# Designing a Minibinder for Flavodoxin

Our target was flavodoxin from Bacillaceae.

Target sequence: MSNFLVLYASVTGNTELMANAVVNYLKQYDHNHNVDIKEFDVDKINVRDLPNYDAVLLGVYTWTDGELPFEVEDFYDELDDIDMTGVACGVFGSGDQFYDVFCGAVDIMYERMEEIGAAMIPIKVKADLDPNEEEAKQCKELAESVIRTVSQMNVVL

Starting binder: SLSPDQKVARLMEMIDELKRNGYDKDAARDAQRLLAAIVRETGDNGEARRLFRALLDAVRVAKQQ

Modelled complex:
């Protein structure tokens, strides 16, 4: 049984839609997966729990100037205290191409998780406003890639 | 507790205060949390997008002061 965490921040509902799509695809591929779903500023989130998962999927919307959402800042800082070696990680989120740093929070969080040793899925799913059919397909591809990566890691570890 | 319409009015006041008074990170955070509450209560994604853009524009204006 593999344990997945889908953890997200959402303000307008767009990143939440992506998170729900990822959850649905994870559940469709193997009924033996456990999928926990948590939202920043809604659920209690303990950074120290992240290394206990086989994979973590992070969804973040983008604030002004390509920055992280406020509710993600303490979590981001606290990541210094943990080692994600052996944990697969994917990152997704929505932004607004009207602004000049499209989905910058996705890039920031991807780099952060890579720095602390996570096995990064190279697919960063970035939606412009409402996720369309292409971003839904990319959410499926992200879920598939995470499952494959966890399977490879379980064979070695 | 405030109705969704009352929360929108309060949010617009907070947006105006940011533009007048200059950037205050706590005020911007409080405005974002109020917007998130509005969206959770109404489910109106079109209005959510309009309000979020108004808040982002106000923060940009406030930071330029």
């Amino acid at each position: 049984m593999s344990n997945f965490l889908v953890l997200y921040a959402s303000v307008t509902g767009n990143t939440e839609l992506m998170a729900n799509a990822v959850v649905n695809y994870l559940k469709q591929y193997d009924h033996n997966h456990n999928v926990d779903i948590k939202e920043f500023d809604v659920d209690k989130i303990n950074v120290r729990d992240l290394p206990n998962y086989d994979a973590v999927l992070l969804g973040v919307y983008t604030w002004t100037d390509g920055e992280l959402p406020f509710e993600v800042e303490d979590f981001y800082d606290e990541l210094d205290d943990i080692d994600m070696t052996g944990v697969a990680c994917g990152v997704f989120g929505s932004g607004d191409q009207f602004y000049d740093v499209f989905c910058g929070a996705v890039d920031i969080m991807y780099e952060r998780m890579e720095e602390i040793g996570a096995a990064m899925i190279p697919i960063k799913v970035k939606a412009d406003l409402d996720p369309n059919e292409e971003e839904a397909k990319q959410c499926k591809e992200l879920a598939e890639s995470v499952i494959r990566t966890v399977s490879q890691m379980n064979v070695v570890l | 507790s405030l109705s969704p319409d009352q929360k929108v009015a309060r949010l617009m006041e907070m947006i105006d205060e940011l533009k007048r008074n200059g950037y205050d990170k706590d005020a911007a955070r409080d405005a974002q949390r109020l917007l998130a509450a509005i969206v959770r209560e109404t489910g109106d994604n079109g209005e959510a997008r309009r309000l979020f853009r108004a808040l982002l524009d106000a923060v940009r204006v406030a930071k330029q002061q």

Every structure and binding effect here was computed, and none was measured.

## Around the target's aromatic residues

We began with Arg29→Val in the binder's second helix and Leu55→Phe in its third. The original residues rested on the target's Phe70 and Trp63, respectively. Following these mutations, the binder was predicted to bind much more weakly. Both replacements kept their partners, but binder Lys25 and Ala28 lost Phe70, so the new shapes may have disturbed neighbouring packing.

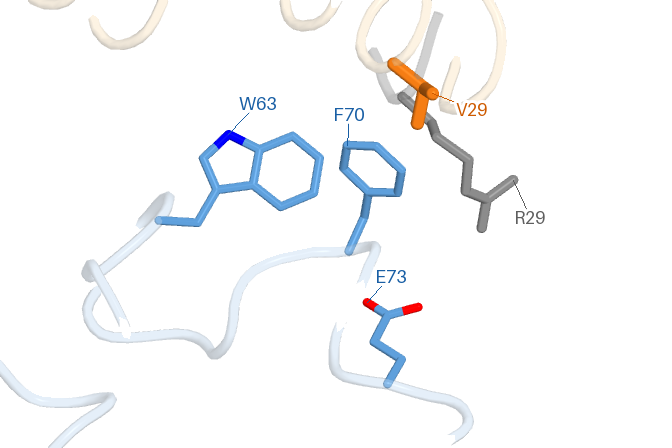
Arg29→Val beside target Trp63, Phe70 and Glu73, with the old side chain gray, the new one orange and target residues blue. Each close-up shows one of several predicted models, with close polar atoms joined by dashes; the discussion ignores those that don't recur across predictions.

Next came Gln32→His and Asp57→Ile. The glutamine hydrogen-bonded to target Tyr61 and Glu71 and touched Trp63 and Phe70; the aspartate hydrogen-bonded to Tyr99. Here the pair lowered predicted binding sharply. No reliable binding arrangement emerged, leaving no contacts to explain why.

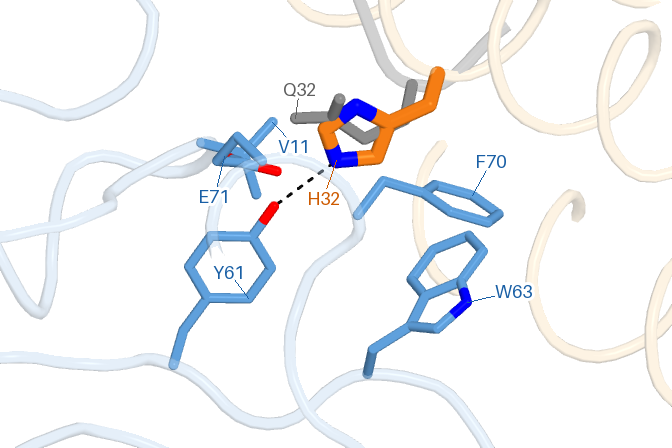
Gln32→His among target Tyr61, Trp63, Phe70 and Glu71.

Then we tried Ala28→Gly and Arg53→Tyr. The alanine lay against target Phe70, while the arginine formed a salt bridge with Asp96 and leaned on Tyr99. Per the model, binding moved far downward. The placement was again uncertain, though glycine can loosen a helix and tyrosine cannot supply arginine's charge.

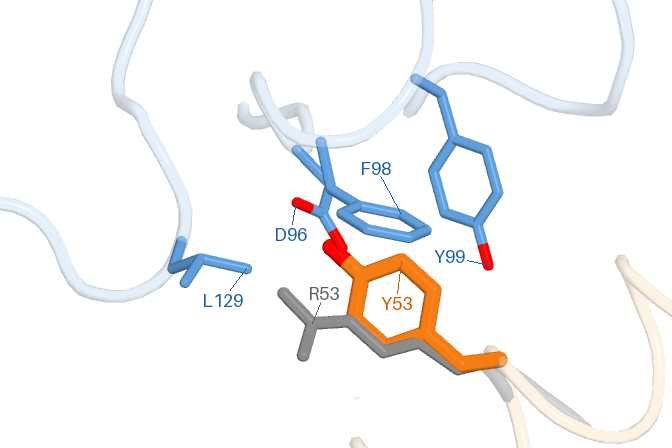
Arg53→Tyr laid onto the earlier design's pose, near target Asp96, Phe98 and Tyr99.

Take Phe52→Tyr with Arg60→Lys. The phenylalanine nestled among target Val11, Thr12, Tyr61 and Trp63, and the arginine lay along Tyr99. The computed call was that binding was far down. The tyrosine hydrogen-bonded to the backbone of target Thr62 but lost Tyr61, and the lysine found no lasting partner. Even these conservative changes apparently cost useful packing.

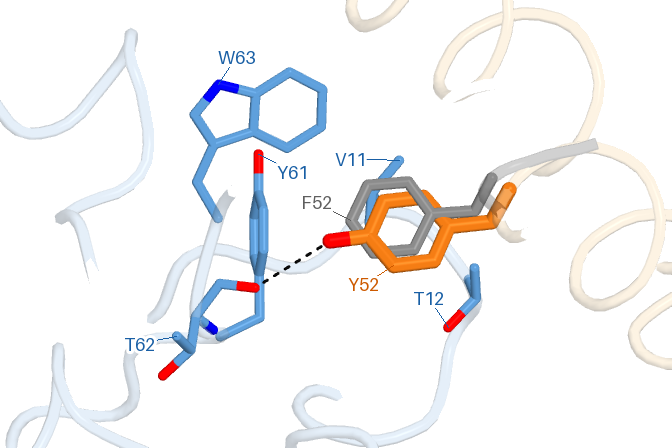
Phe52→Tyr among target Val11, Thr12, Tyr61, Thr62 and Trp63.

Ala28→Ile and Arg53→Gln revisited the contacts with target Phe70, Asp96 and Tyr99. When we introduced them, we saw much looser predicted binding. The binder sat differently, with its isoleucine on target Thr12 and its glutamine making no consistent contact. Added bulk or lost charge could have dislodged it.

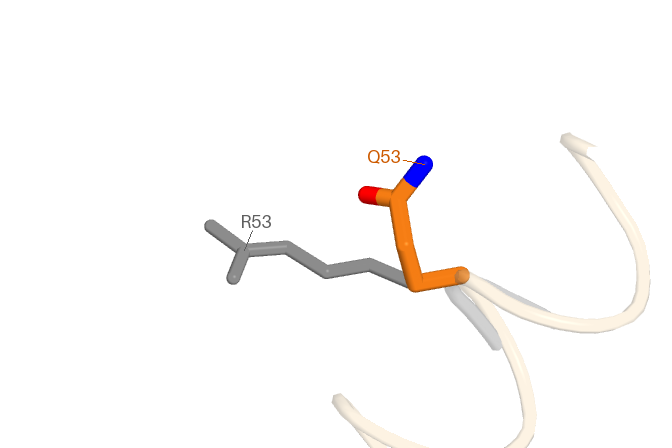
Arg53→Gln with the old binder laid onto the new pose, and no target residue close enough to draw.

Still on the starting design, consider Leu56→Gln and Val59→Ala. The leucine touched target Trp63, Thr64 and Tyr99, and the valine touched Thr64. When both were applied, predicted binding went up, and this became the working design. The glutamine kept leucine's partners and added a hydrogen bond to the Thr64 backbone, plausibly suiting a site both aromatic and polar. The alanine settled on Trp63, and binder Arg60 gained a salt bridge with target Asp65.

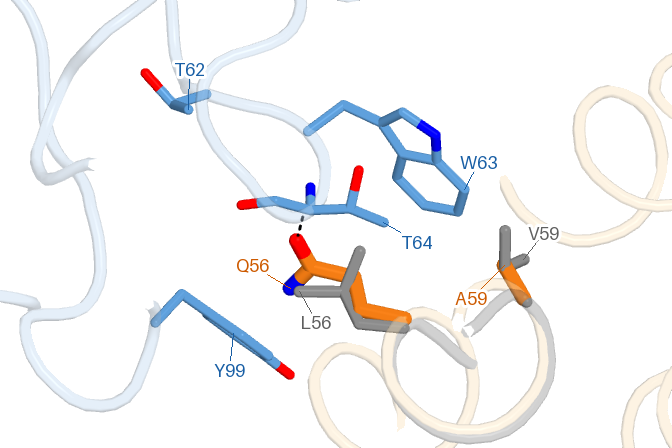
Leu56→Gln and Val59→Ala beside target Thr62, Trp63, Thr64 and Tyr99.

## Around the target's Thr12 and Asn14

Arg40→Lys and Arg49→Asn came next. In the working design, the first arginine only grazed target Glu39 and Val42, and the second Thr12 and Asp130. Following these mutations, the binder was predicted to bind more strongly, and we kept both. The lysine formed salt bridges with target Glu16 and Glu39; the asparagine hydrogen-bonded to Asn14 and Asp130 and touched Leu129. Shorter side chains seemed to meet these polar partners more neatly.

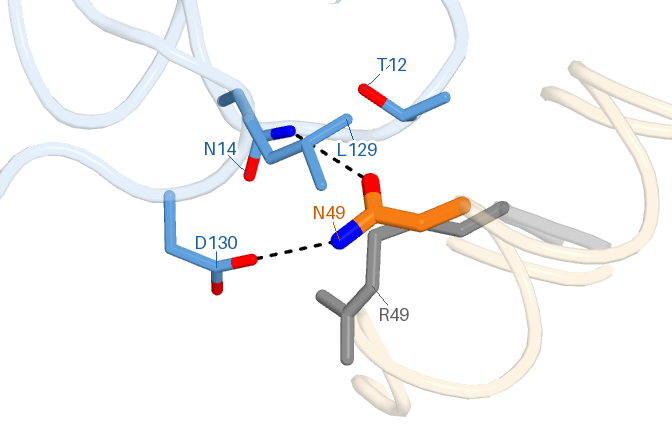
Arg49→Asn near target Thr12, Asn14, Leu129 and Asp130.

On top of those came Gln32→Ala and Asn45→Gln. The old glutamine hydrogen-bonded to target Tyr61 and touched Trp63 and Phe70, while the asparagine hydrogen-bonded to Asn14. Here the pair raised predicted binding and joined the working design. Binder Gln45 kept its bond and also reached target Leu17. The small Ala32 retained only Phe70, but perhaps made room for binder Ala28, which now met Trp63.

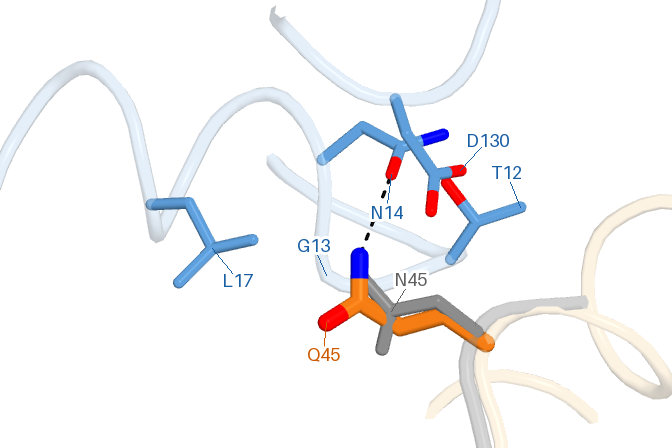
Asn45→Gln near target Gly13, Asn14 and Leu17.

Then came Gln45→Met, at that contact with target Asn14 and Leu17, and Phe52→Arg, in the patch formed by Val11, Thr12, Tyr61 and Trp63. Per the model, binding moved steeply downward from the working design. The methionine packed but lost the hydrogen bond. The arginine paired with target Asp96, yet kept only Thr12 from the original patch. A salt bridge was probably poor compensation for an aromatic ring.

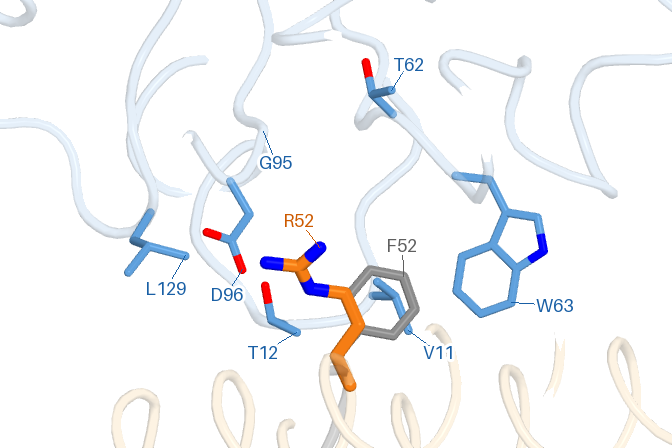
Phe52→Arg near target Val11, Thr12, Trp63 and Asp96.

## Along the target's Trp63, Phe70 and Tyr99

We turned to Lys25→Ile and Ala28→Val. The lysine touched target Phe70 and paired with Glu73; the alanine touched Trp63 and Phe70. The computed call was that binding was down. Both replacements kept their aromatic neighbours, but the Glu73 salt bridge vanished, as did the one between binder Lys63 and target Glu67. Extra hydrophobic bulk apparently did not repay those losses.

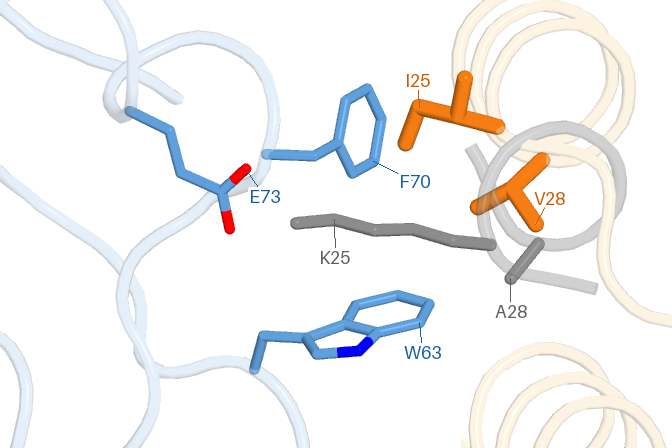
Ala28→Val and Lys25→Ile beside target Trp63, Phe70 and Glu73.

What about Tyr23→Ile and Gln56→Val? The tyrosine, in a binder loop, merely brushed target Trp63 and Phe70, while the glutamine held the Thr64 backbone and touched Trp63 and Tyr99. On introducing them, we saw far looser predicted binding. The isoleucine had no stable partner. The valine kept the packing but could not make the hydrogen bond, a likely part of the cost.

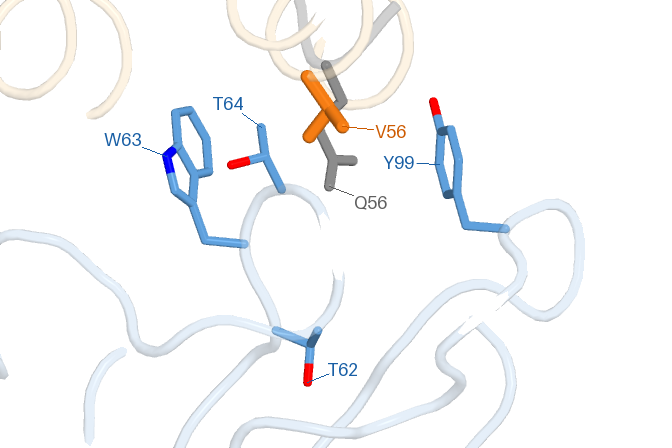
Gln56→Val beside target Thr62, Trp63, Thr64 and Tyr99.

Gln56→His changed that same glutamine, alongside Arg53→Leu. The arginine now paired with target Asp96, touched Phe98 and Tyr99, and made a backbone hydrogen bond with Tyr99. With both applied, predicted binding went down steeply. The leucine retained only Tyr99 packing, and the histidine lost Trp63 and the Thr64 bond. Both sites seemed to need a flexible side chain with a polar tip.

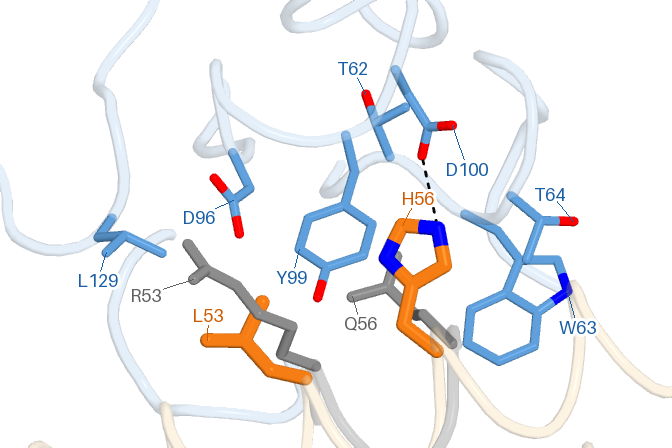
Gln56→His and Arg53→Leu near target Trp63, Thr64, Asp96 and Tyr99.

## Around the target's Asp41, Asp65 and Asp130

In the binder's second helix, Arg33→Leu and Leu35→Met replaced a salt bridge partner of target Asp41 and a packing partner of Val11. Following these mutations, the binder was predicted to bind more weakly. The methionine still met Val11, but the leucine hardly reached Asp41. Binder Arg29 took over the salt bridge, so the contacts only partly explained the decline.

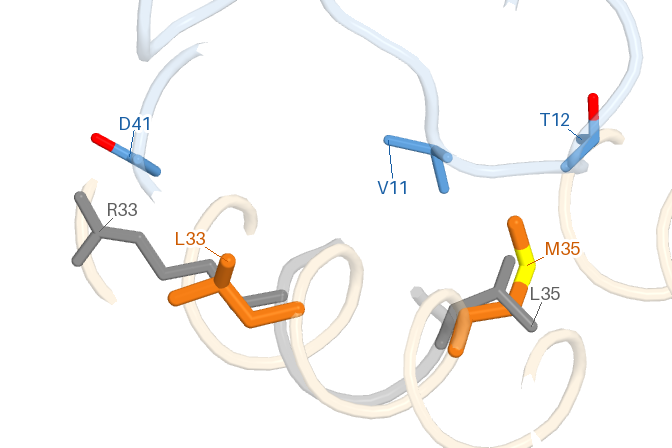
Leu35→Met and Arg33→Leu near target Val11, Thr12 and Asp41.

Next were Asn49→Thr and Gln56→Tyr. The asparagine hydrogen-bonded to target Asn14 and Asp130, and the glutamine to the Thr64 backbone. Here the pair lowered predicted binding. Both replacements kept the packing, threonine on target Leu129 and tyrosine on Trp63, Thr64 and Tyr99, but neither kept the hydrogen bonds. Their hydroxyls presumably could not reproduce the amides' geometry.

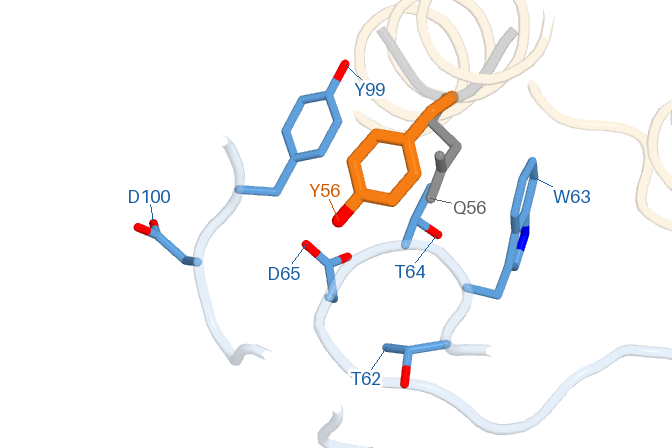
Gln56→Tyr near target Trp63, Thr64, Asp65 and Tyr99.

Arg29→Tyr and Leu55→Ile returned us to the residues resting on target Phe70 and Trp63. Per the model, binding moved downward. Both contacts survived, and the tyrosine also touched target Glu71 and hydrogen-bonded to Asp41. Binder Arg33, however, lost its salt bridge to Asp41, so the new bond may have displaced a more useful one.

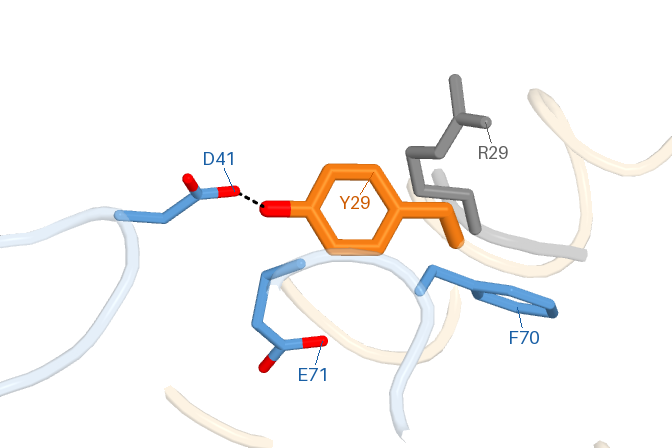
Arg29→Tyr beside target Asp41, Phe70 and Glu71.

Gln56→Ser and Arg60→Ala shortened two side chains. Besides bonding to the target's Thr64 backbone, the glutamine packed against Trp63, Thr64 and Tyr99; the arginine lay along Thr64, Asp65 and Tyr99 and paired with Asp65. The computed call was that binding was down. The serine kept only the hydrogen bond and the alanine only Thr64, while binder Lys40 lost both salt bridges. The backbone bond seemed insufficient without surrounding packing.

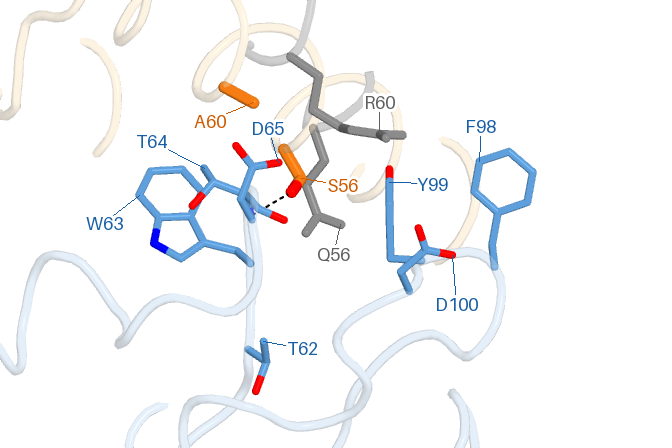
Gln56→Ser and Arg60→Ala near target Trp63, Thr64, Asp65 and Tyr99.

Arg60→Leu changed the same arginine, together with Leu35→Val at the contact with target Val11. When we introduced them, we saw roughly steady predicted binding, and the working design stayed unchanged. The valine kept Val11, and the leucine kept Thr64 and Tyr99 without the Asp65 salt bridge. Packing at binder position 60 may therefore have mattered more than charge, although binder Arg29 also gained a salt bridge to target Asp41.

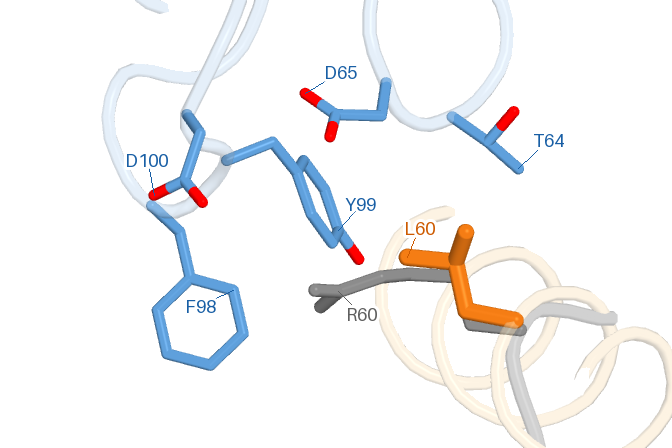
Arg60→Leu near target Thr64, Asp65 and Tyr99.

## The whole interface

The best design carried Gln32→Ala, Arg40→Lys, Asn45→Gln, Arg49→Asn, Leu56→Gln and Val59→Ala. It was predicted to bind far better than the starting design, with a confidently modelled interface.

Final binder: SLSPDQKVARLMEMIDELKRNGYDKDAARDAARLLAAIVKETGDQGEANRLFRALQDAARVAKQQ

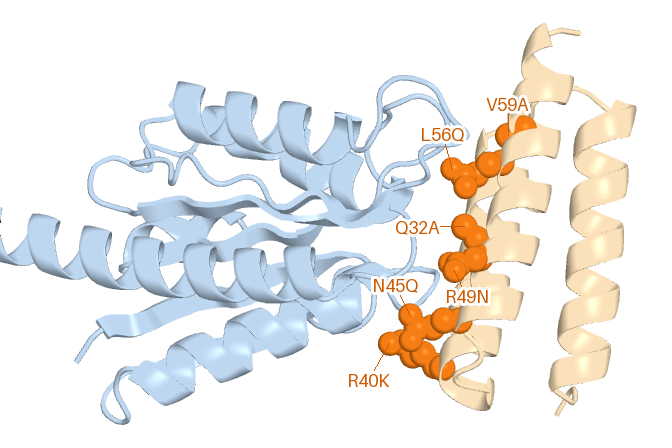
The final complex, with the target pale blue, the binder pale orange and side chains that differ from the start as orange spheres.

So what did this target want? Because mutations came in pairs, each preference remained an inference. At the centre, the predictions favored binder Phe52 against target Val11, Thr12, Tyr61 and Trp63, with Leu55 and small alanines at 28, 32 and 59 around target Trp63 and Phe70. Binder Gln56 suited the target's Thr64 loop by combining packing with a backbone hydrogen bond.

Around that centre, they favored amides at binder positions 45 and 49, facing target Asn14 and Asp130. Positive charges met the acidic rim: binder Arg53 with target Asp96, Lys40 with Glu16 and Glu39, Lys25 with Glu73, Arg33 with Asp41, and Lys63 with Glu67. Binder position 60 accepted arginine or leucine against target Tyr99, and position 35 accepted leucine or valine against Val11.

The predictions argued against replacing binder Phe52 or Arg53, moving position 28 away from alanine, giving up either the packing or the hydrogen bond at 56, and exchanging well-paired polar residues for hydrophobic bulk.